User: The target is programmed cell death protein 5 from Hyalella azteca: MRSQAQQQEQQERETTKKSIIGQVLSQEAAARLNTICLAKPDKGKQLEAFIINLATSGRLMGKMSEPELISIVEQLNKQTSKNTKVKFDRRRAALDSDSD

The starting antibody Fv, numbered sequentially along each chain (H: heavy, L: light, target residues unprefixed): VH: EVQLQESGPSLVKPSQTLSLTCSVTGDSLTFDAYSWIRKFPGNKLEYMGYISFFGSTAYHPSLKSRISITRDTSKNQHYLQLSSVTTEDTATYYCANGLLQYWGEGTLVTVSA VL: DIVLTQSPATLSVTPGDSVSLSCRASQSVGISLHWYQQKSHESPRLLIKYRRYLESGIPSRFSGSGSGTDFTLSINSVETEDFGMYFCQQTGEDPHTFGGGTKLEIK

Predicted starting complex, target first:
Amino acid sequence: MRSQAQQQEQQERETTKKSIIGQVLSQEAAARLNTICLAKPDKGKQLEAFIINLATSGRLMGKMSEPELISIVEQLNKQTSKNTKVKFDRRRAALDSDSD
Amino acid sequence: EVQLQESGPSLVKPSQTLSLTCSVTGDSLTFDAYSWIRKFPGNKLEYMGYISFFGSTAYHPSLKSRISITRDTSKNQHYLQLSSVTTEDTATYYCANGLLQYWGEGTLVTVSA
Amino acid sequence: DIVLTQSPATLSVTPGDSVSLSCRASQSVGISLHWYQQKSHESPRLLIKYRRYLESGIPSRFSGSGSGTDFTLSINSVETEDFGMYFCQQTGEDPHTFGGGTKLEIK
């Protein structure tokens, strides 16, 4: 059982993340993100974390458009596809180091 | 570490175009936004505009007819051009990343005849 | 343009005091309010982003609060290195704007 202060702090962090997403996406991009979250919840969470990271790391300015969001989704799909093709077991981390 | 450094002339004559370069090291421009800010005599800061990591731009409305922000991702550089300058454009010019986490050292540009 | 009004213009304190600096926006900026410190002959330094997100490397004696139109930067137990100018900036609407600043000086 977490303390009331810890539960409230966790709730405030989640509310802040939701507020950041609402501040940095255009209306059309937000609708697209919502559609992704409903269809593929794990991918939606990954995308949200990526967007928050862009915003808080100083890499995202203004409101992200829907085409811009789609370009990020495509880049993440390439990474996921590459990871799926390469990620057989733990030895891949060593092989990645070896191949370079 | 991300480091930004402004370069360009320190003295520009009225009616000329002010051209500044920001060189970025230790970062990639693929997902970065970059901003230009100036500080007037009297410590007033003005946000001039940005280029997003997607390459789109937004400018302060009072500057929109005179300002251009561009970048060259192969050189990790981005550029400010401000045309038709007057003495009122005398300021210290800073480049920075998107949320202004990293600032260049600033370069004083004086506009005088 | 959204006008950010910072108050007071100058705040004189003794090291060890705790202070609060105010930034008021002419209209709501949501949570898109950021705080910067600038010491003499230095570039500005980001302290707080999105009203309360402490930037990496900034001492925990700095904190931020507020939303909408009223924002506060707090410094718990001011140290001698904290003296200088403090600016707020909003990014909730274009054009992004800065406040006029508050000078924190030694009494």

Expert: Every structure and outcome here is a model's prediction, plausible but never measured.

User: H:D32 forms a salt bridge with R59, H:A33 packs against R59 and M61, and L:G92 grazes Q23. Does H:D32L+H:A33V+L:G92F loosen the predicted hold?

Expert: No, the predicted hold is about the same, so the starting design remains the current lead. The salt bridge goes, but H:V33 adds L60 and H:S28 gains a hydrogen bond to R59, perhaps compensating.

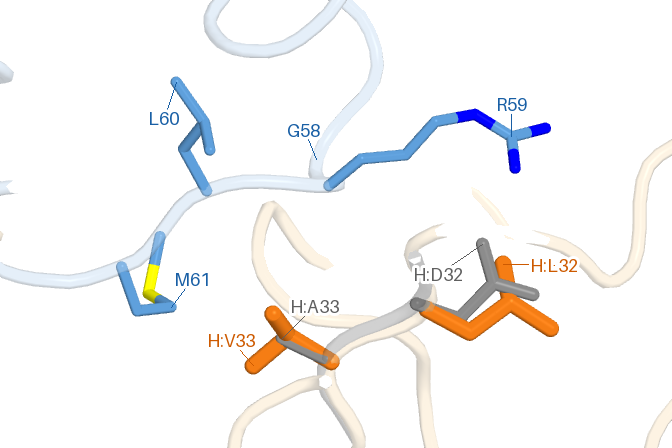
H:D32L and H:A33V near R59, L60 and M61, with old side chains gray, new ones orange and target residues blue. These views use one predicted model apiece and draw its polar contacts as dashes; the text counts only contacts that most of the models share.

User: H:L99 rests on G58, while L:R52 pairs with E12 and hydrogen-bonds to T16. Would you expect H:L99Q+L:R52T to destabilise the complex?

Expert: Yes, the modelled complex is less stable, with no reliable pose. Losing a nonpolar contact or a charge pair could each explain it.

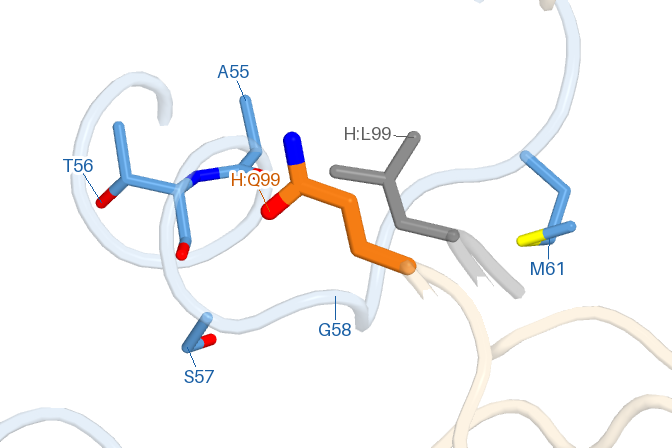
H:L99Q near T56, S57 and G58.

User: H:D27 has no steady contact, and H:G98 brushes G58 and M61. Could H:D27W+H:G98W boost predicted binding?

Expert: No, predicted binding falls sharply, and the binder's placement is uncertain. Tryptophan may crowd the target's G58–M61 loop.

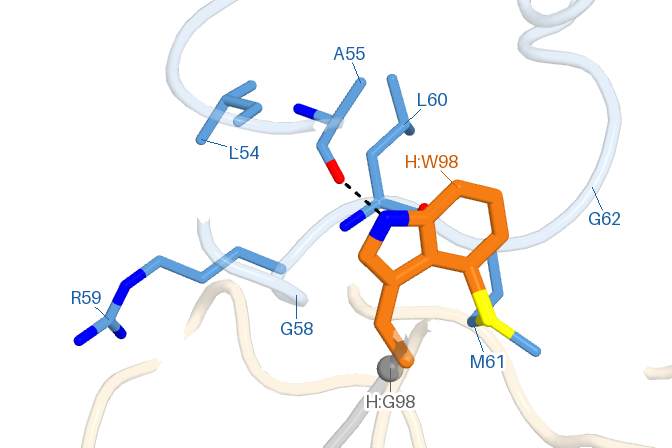
H:G98W beside the target's G58–G62 loop.

User: H:Y50 packs against M61, and L:S32 hydrogen-bonds to Q23. Does H:Y50F+L:S32D weaken the modelled grip?

Expert: Yes, the modelled grip is much weaker, and no dependable pose emerges. Burying aspartate against the target helix may be costly, though the missing tyrosine hydroxyl could also matter.

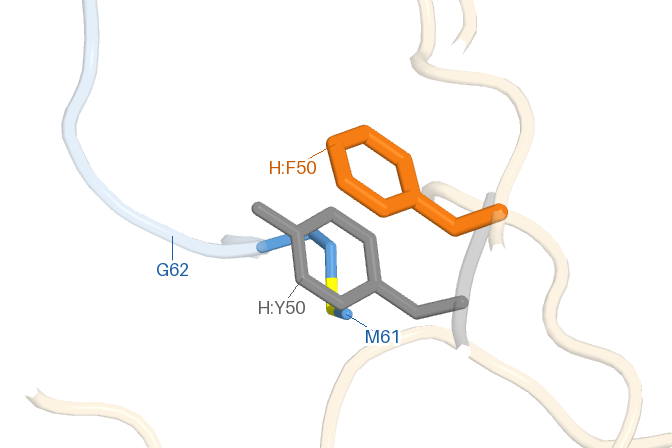
H:Y50F near M61 and G62.

User: H:S35 grazes M61, H:L99 meets G58, and L:Y53 lies against T16 and T56. Would H:S35H+H:L99V+L:Y53D destabilise the predicted complex?

Expert: Yes, it is likely far less stable, with its arrangement unresolved. Two packing side chains shrink, and the aspartate may repel nearby E12.

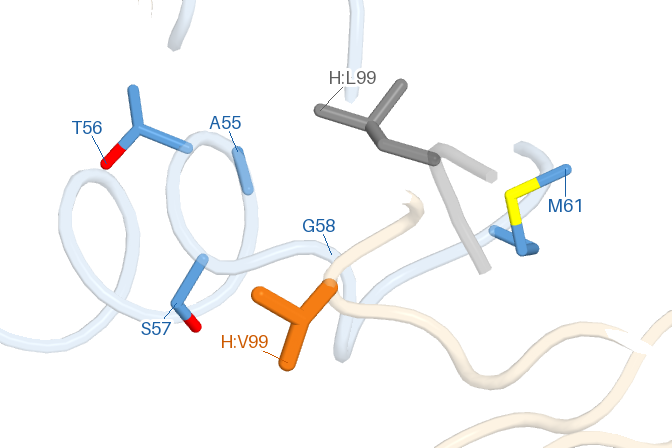
H:L99V near T56, S57 and G58.

User: H:S56 brushes E68, H:N97 brushes S57, and L:Y50 packs against I20. Could H:S56N+H:N97R+L:Y50L improve computed affinity?

Expert: No, computed affinity drops steeply, without a trustworthy pose. Leucine may cover I20 less well than a ring, but any of the three could be responsible.

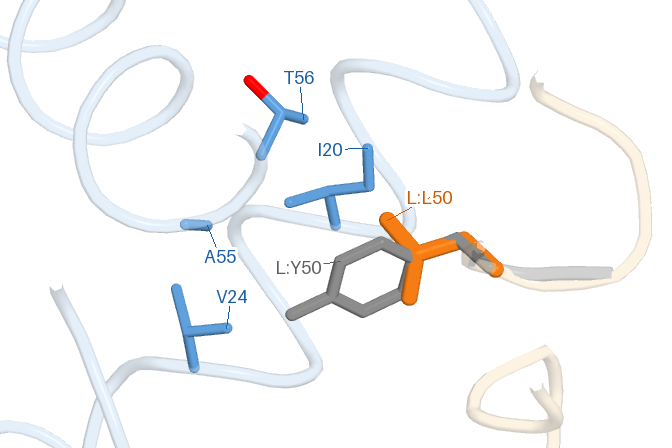
L:Y50L near I20, V24 and T56.

User: H:S56 only skims E68, L:S32 hydrogen-bonds to Q23, and L:D94 has no steady partner. Does H:S56R+L:S32F+L:D94E reduce the predicted hold?

Expert: No, the predicted hold becomes much firmer, making this the current lead. In a shifted pose, H:R56 forms a salt bridge with E68 and hydrogen-bonds to the K63 backbone. L:F32 covers S19, I20 and Q23, L:E94 grazes G62, and L:R51 now pairs with E12. Charge pairing and aromatic packing probably both help, though their shares cannot be separated.

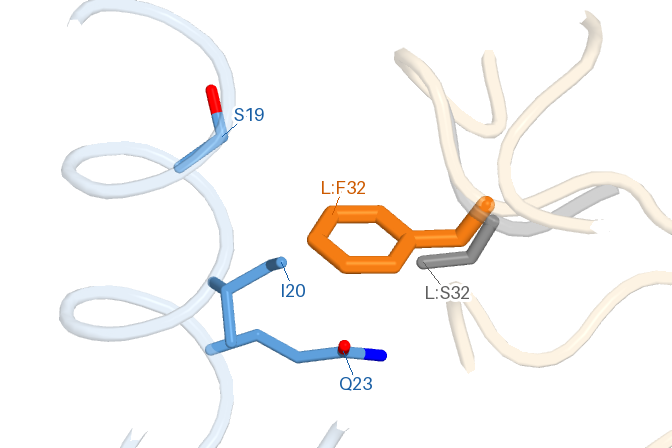
L:S32F against S19, I20 and Q23.

User: In this lead, H:L29 has no steady contact, H:A33 touches R59 and M61, and H:G98 shares a backbone hydrogen bond with G58. Would you expect H:L29I+H:A33R+H:G98K to destabilise the complex?

Expert: Yes, predicted stability falls greatly, leaving the pose unclear. Two long, positive side chains near R59 may bring crowding and repulsion.

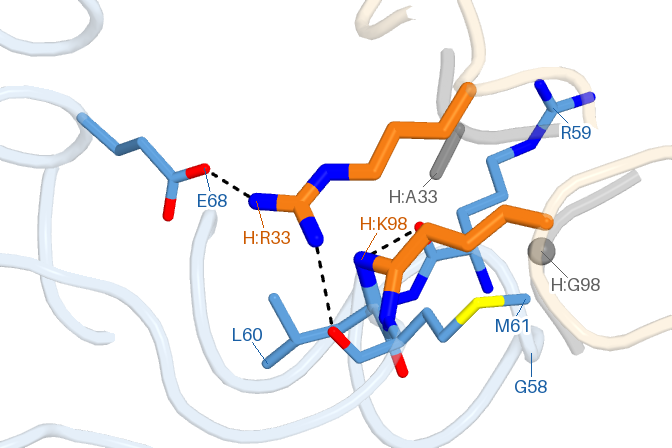
H:A33R and H:G98K by G58, R59 and M61.

User: H:F31 just reaches R59, and H:G55 makes no steady contact. Could H:F31A+H:G55V strengthen predicted binding?

Expert: No, predicted binding is much weaker, in a different pose. Neither new residue holds the target, so contacts explain little; replacing glycine may distort CDR-H2.

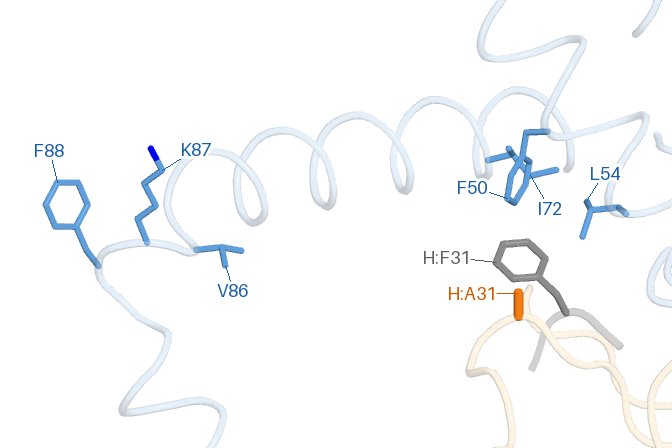
H:F31A with target residues F50, L54, I72 and F88.

User: H:L29 lacks a steady partner, H:F31 grazes R59, and L:R51 pairs with E12. Does H:L29T+H:F31L+L:R51M loosen the modelled hold?

Expert: Yes, the modelled hold is reduced. The pose shifts, and none of the new side chains makes steady contact. The lost E12 salt bridge is a plausible cause, despite new backbone hydrogen bonds to R59 and M61.

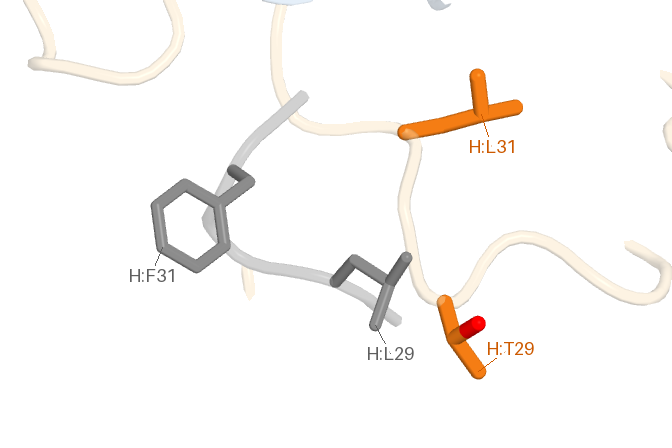
H:F31L and H:L29T, with no target residue close enough to draw.

User: H:L99 now rests on T56, L:F32 covers S19, I20 and Q23, and L:R52 pairs with E9 and touches E12. Would H:L99F+L:F32W+L:R52H destabilise the predicted complex?

Expert: Yes, it is likely destabilised severely, and cannot be placed reliably. The larger rings may not fit, and mostly neutral histidine is a poor substitute for arginine beside glutamates.

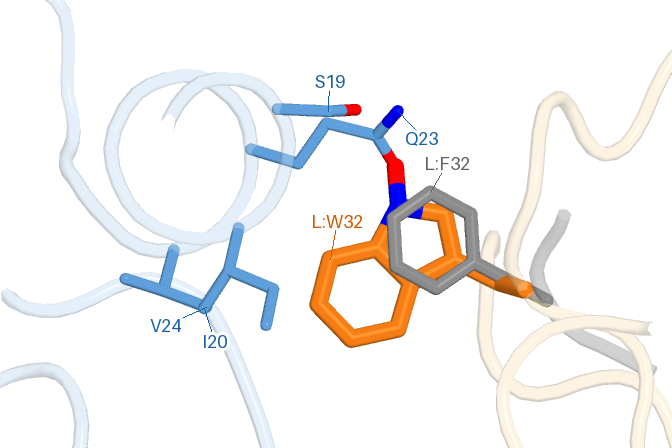
L:F32W near S19, I20, Q23 and V24.

User: H:F31 skims R59, H:N97 skims S57, and L:T91 hydrogen-bonds to Q23 through its backbone. Could H:F31L+H:N97S+L:T91I boost computed affinity?

Expert: No, computed affinity stays about level, so the lead is unchanged. L:I91 keeps the bond, which needs no particular side chain. H:L31 and H:S97 make no steady contact, and the shifted pose trades contacts along the G58–M61 loop, apparently evenly.

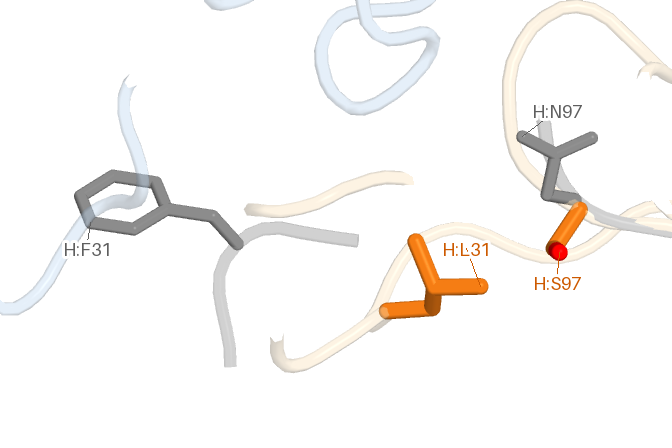
H:F31L and H:N97S, with no target residue within drawing range.

User: H:R56 engages E68 and K63, L:I31 packs against T16 and S19, and L:K49 hydrogen-bonds to the T56 backbone. Does H:R56N+L:I31T+L:K49E weaken the predicted grip?

Expert: Yes, the predicted grip is far weaker, with no settled pose. Asparagine cannot form the salt bridge, and glutamate cannot donate lysine's hydrogen bond, so two anchors probably fail together.

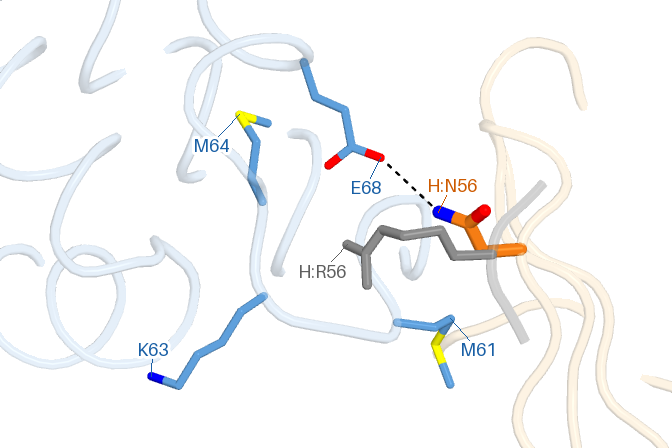
H:R56N near K63, M64 and E68.

User: H:G98 bonds backbone to backbone with G58, and L:Y53 hydrogen-bonds to T16. Would you expect H:G98M+L:Y53R to destabilise the complex?

Expert: Yes, the modelled complex is much less stable. H:M98 keeps the bond and packs along G58–M61, but L:R53 only grazes T16. As the pose shifts, H:D32, H:A33 and L:Y50 lose packing, suggesting that the added bulk displaces better contacts.

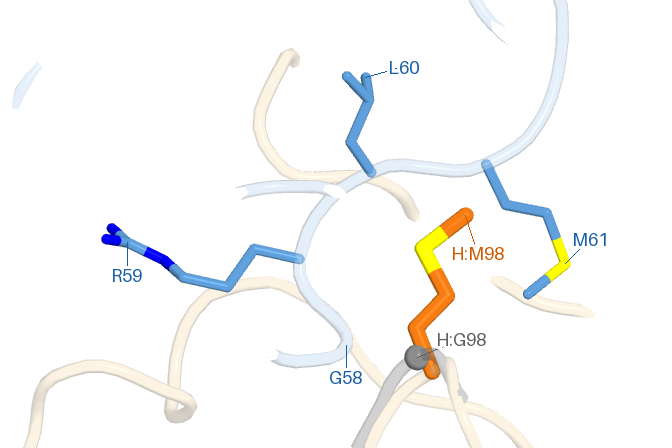
H:G98M against G58, R59, L60 and M61.

User: H:L29 has no steady contact, H:F31 brushes R59, and H:G98 bonds to G58. Could H:L29F+H:F31H+H:G98E improve predicted binding?

Expert: No, predicted binding declines heavily, and the pose is undetermined. Aromatic, positive, nonpolar and negative replacements of H:G98 have all accompanied large losses, hinting that size matters more than charge there.

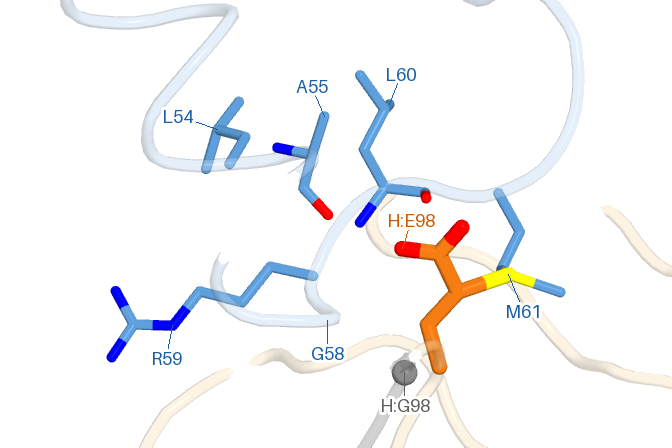
H:G98E beside G58, R59, L60 and M61.

User: L:G30 has no steady partner, and L:I31 packs against T16 and S19. Does L:G30D+L:I31V reduce the modelled hold?

Expert: No, the modelled hold is firmer, and this becomes the current lead. L:D30 hydrogen-bonds to S19, while L:V31 touches T16 and S19 only lightly and L:Y53 loses its bond to T16. Aspartate accepting the serine's hydrogen bond may outweigh those losses.

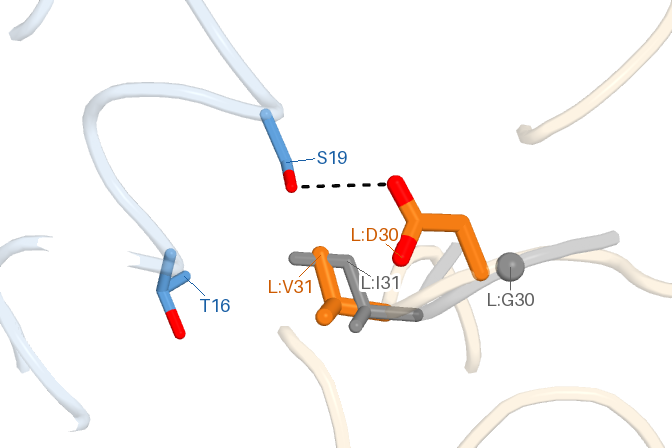
L:G30D and L:I31V near T16 and S19.

User: H:S35 grazes M61, H:Y102 has no steady contact, and L:Y53 skims E12, R13 and T16. Would H:S35K+H:Y102W+L:Y53M destabilise the predicted complex?

Expert: Yes, it is likely less stable. H:K35 reaches the G58 backbone and M61, while H:W102 and L:M53 hold nothing steadily. The H:D32–R59 salt bridge and the H:Y50–G62 and H:G98–G58 hydrogen bonds disappear, so lysine may disrupt more than it adds.

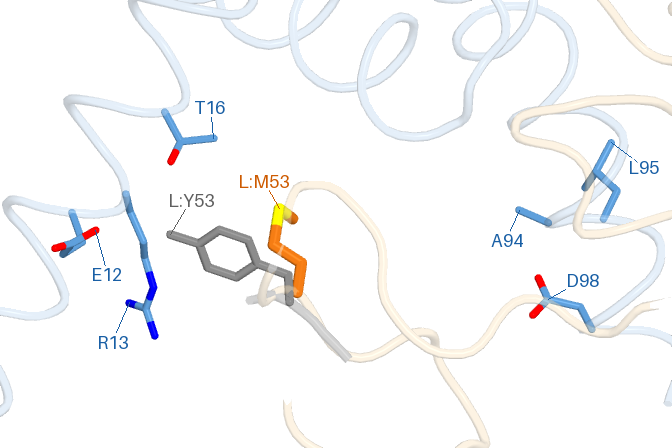
L:Y53M near E12, R13 and T16.

User: H:A33 packs against R59 and M61, and L:V31 brushes T16 and S19. Could H:A33P+L:V31T boost computed affinity?

Expert: No, computed affinity is far lower. H:P33 retains both contacts and L:T31 grazes S19, but the pose shifts, losing the H:Y50–G62 and H:G98–G58 bonds and H:L99's packing on T56. Proline may strain the loop, though threonine's polarity could also contribute.

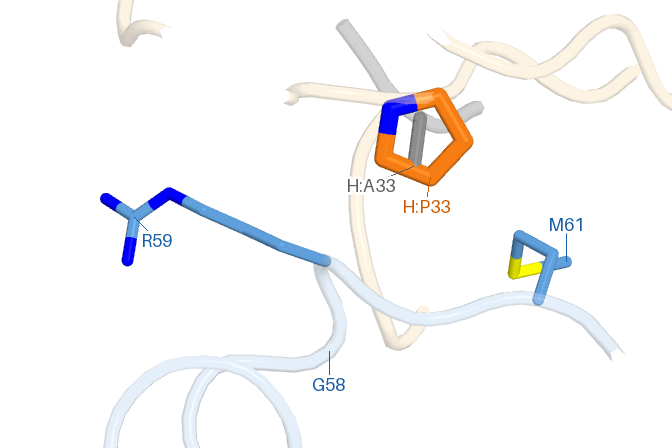
H:A33P near G58, R59 and M61.

User: Which design is best overall, and what does this target want?

Expert: The best carries H:S56R+L:S32F+L:D94E and L:G30D+L:I31V. It is predicted to bind far better than the start, with moderate confidence in its interface.

Its sequence is: VH: EVQLQESGPSLVKPSQTLSLTCSVTGDSLTFDAYSWIRKFPGNKLEYMGYISFFGRTAYHPSLKSRISITRDTSKNQHYLQLSSVTTEDTATYYCANGLLQYWGEGTLVTVSA VL: DIVLTQSPATLSVTPGDSVSLSCRASQSVDVFLHWYQQKSHESPRLLIKYRRYLESGIPSRFSGSGSGTDFTLSINSVETEDFGMYFCQQTGEEPHTFGGGTKLEIK

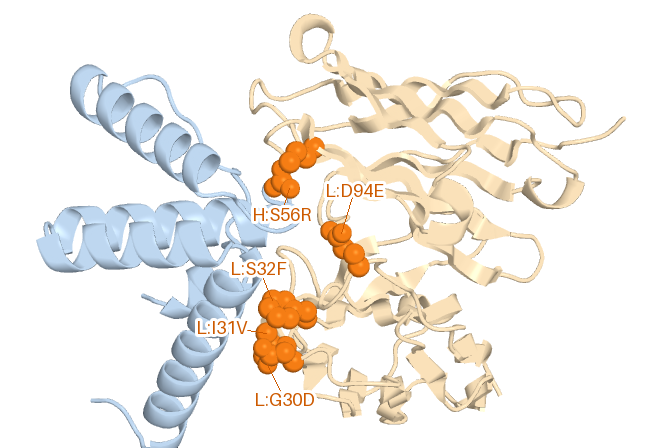
The final complex, with the target pale blue, the binder pale orange and changed side chains as orange spheres.

The predictions favor complementary charges: arginine at H:56 for E68, arginines at L:51 and L:52 for E12 and E9, and aspartate at H:32 for R59, though that last pairing appears dispensable.

They favor aromatic packing, with L:F32 and L:Y50 around I20, H:Y50 on M61, and H:F54 against L60, M64, E68 and I72. Leucine at H:99 rests on T56, while L:D30 and L:K49 supply hydrogen bonds to S19 and the T56 backbone.

Facing the G58–M61 loop, they favor small residues: glycine at H:98 and alanine or valine at H:33. They argue against bulk there, proline at H:33, aspartate or tryptophan at L:32, threonine at L:31, and replacing L:Y53 or the paired arginines. Because every round combines replacements, each single-position preference remains an inference.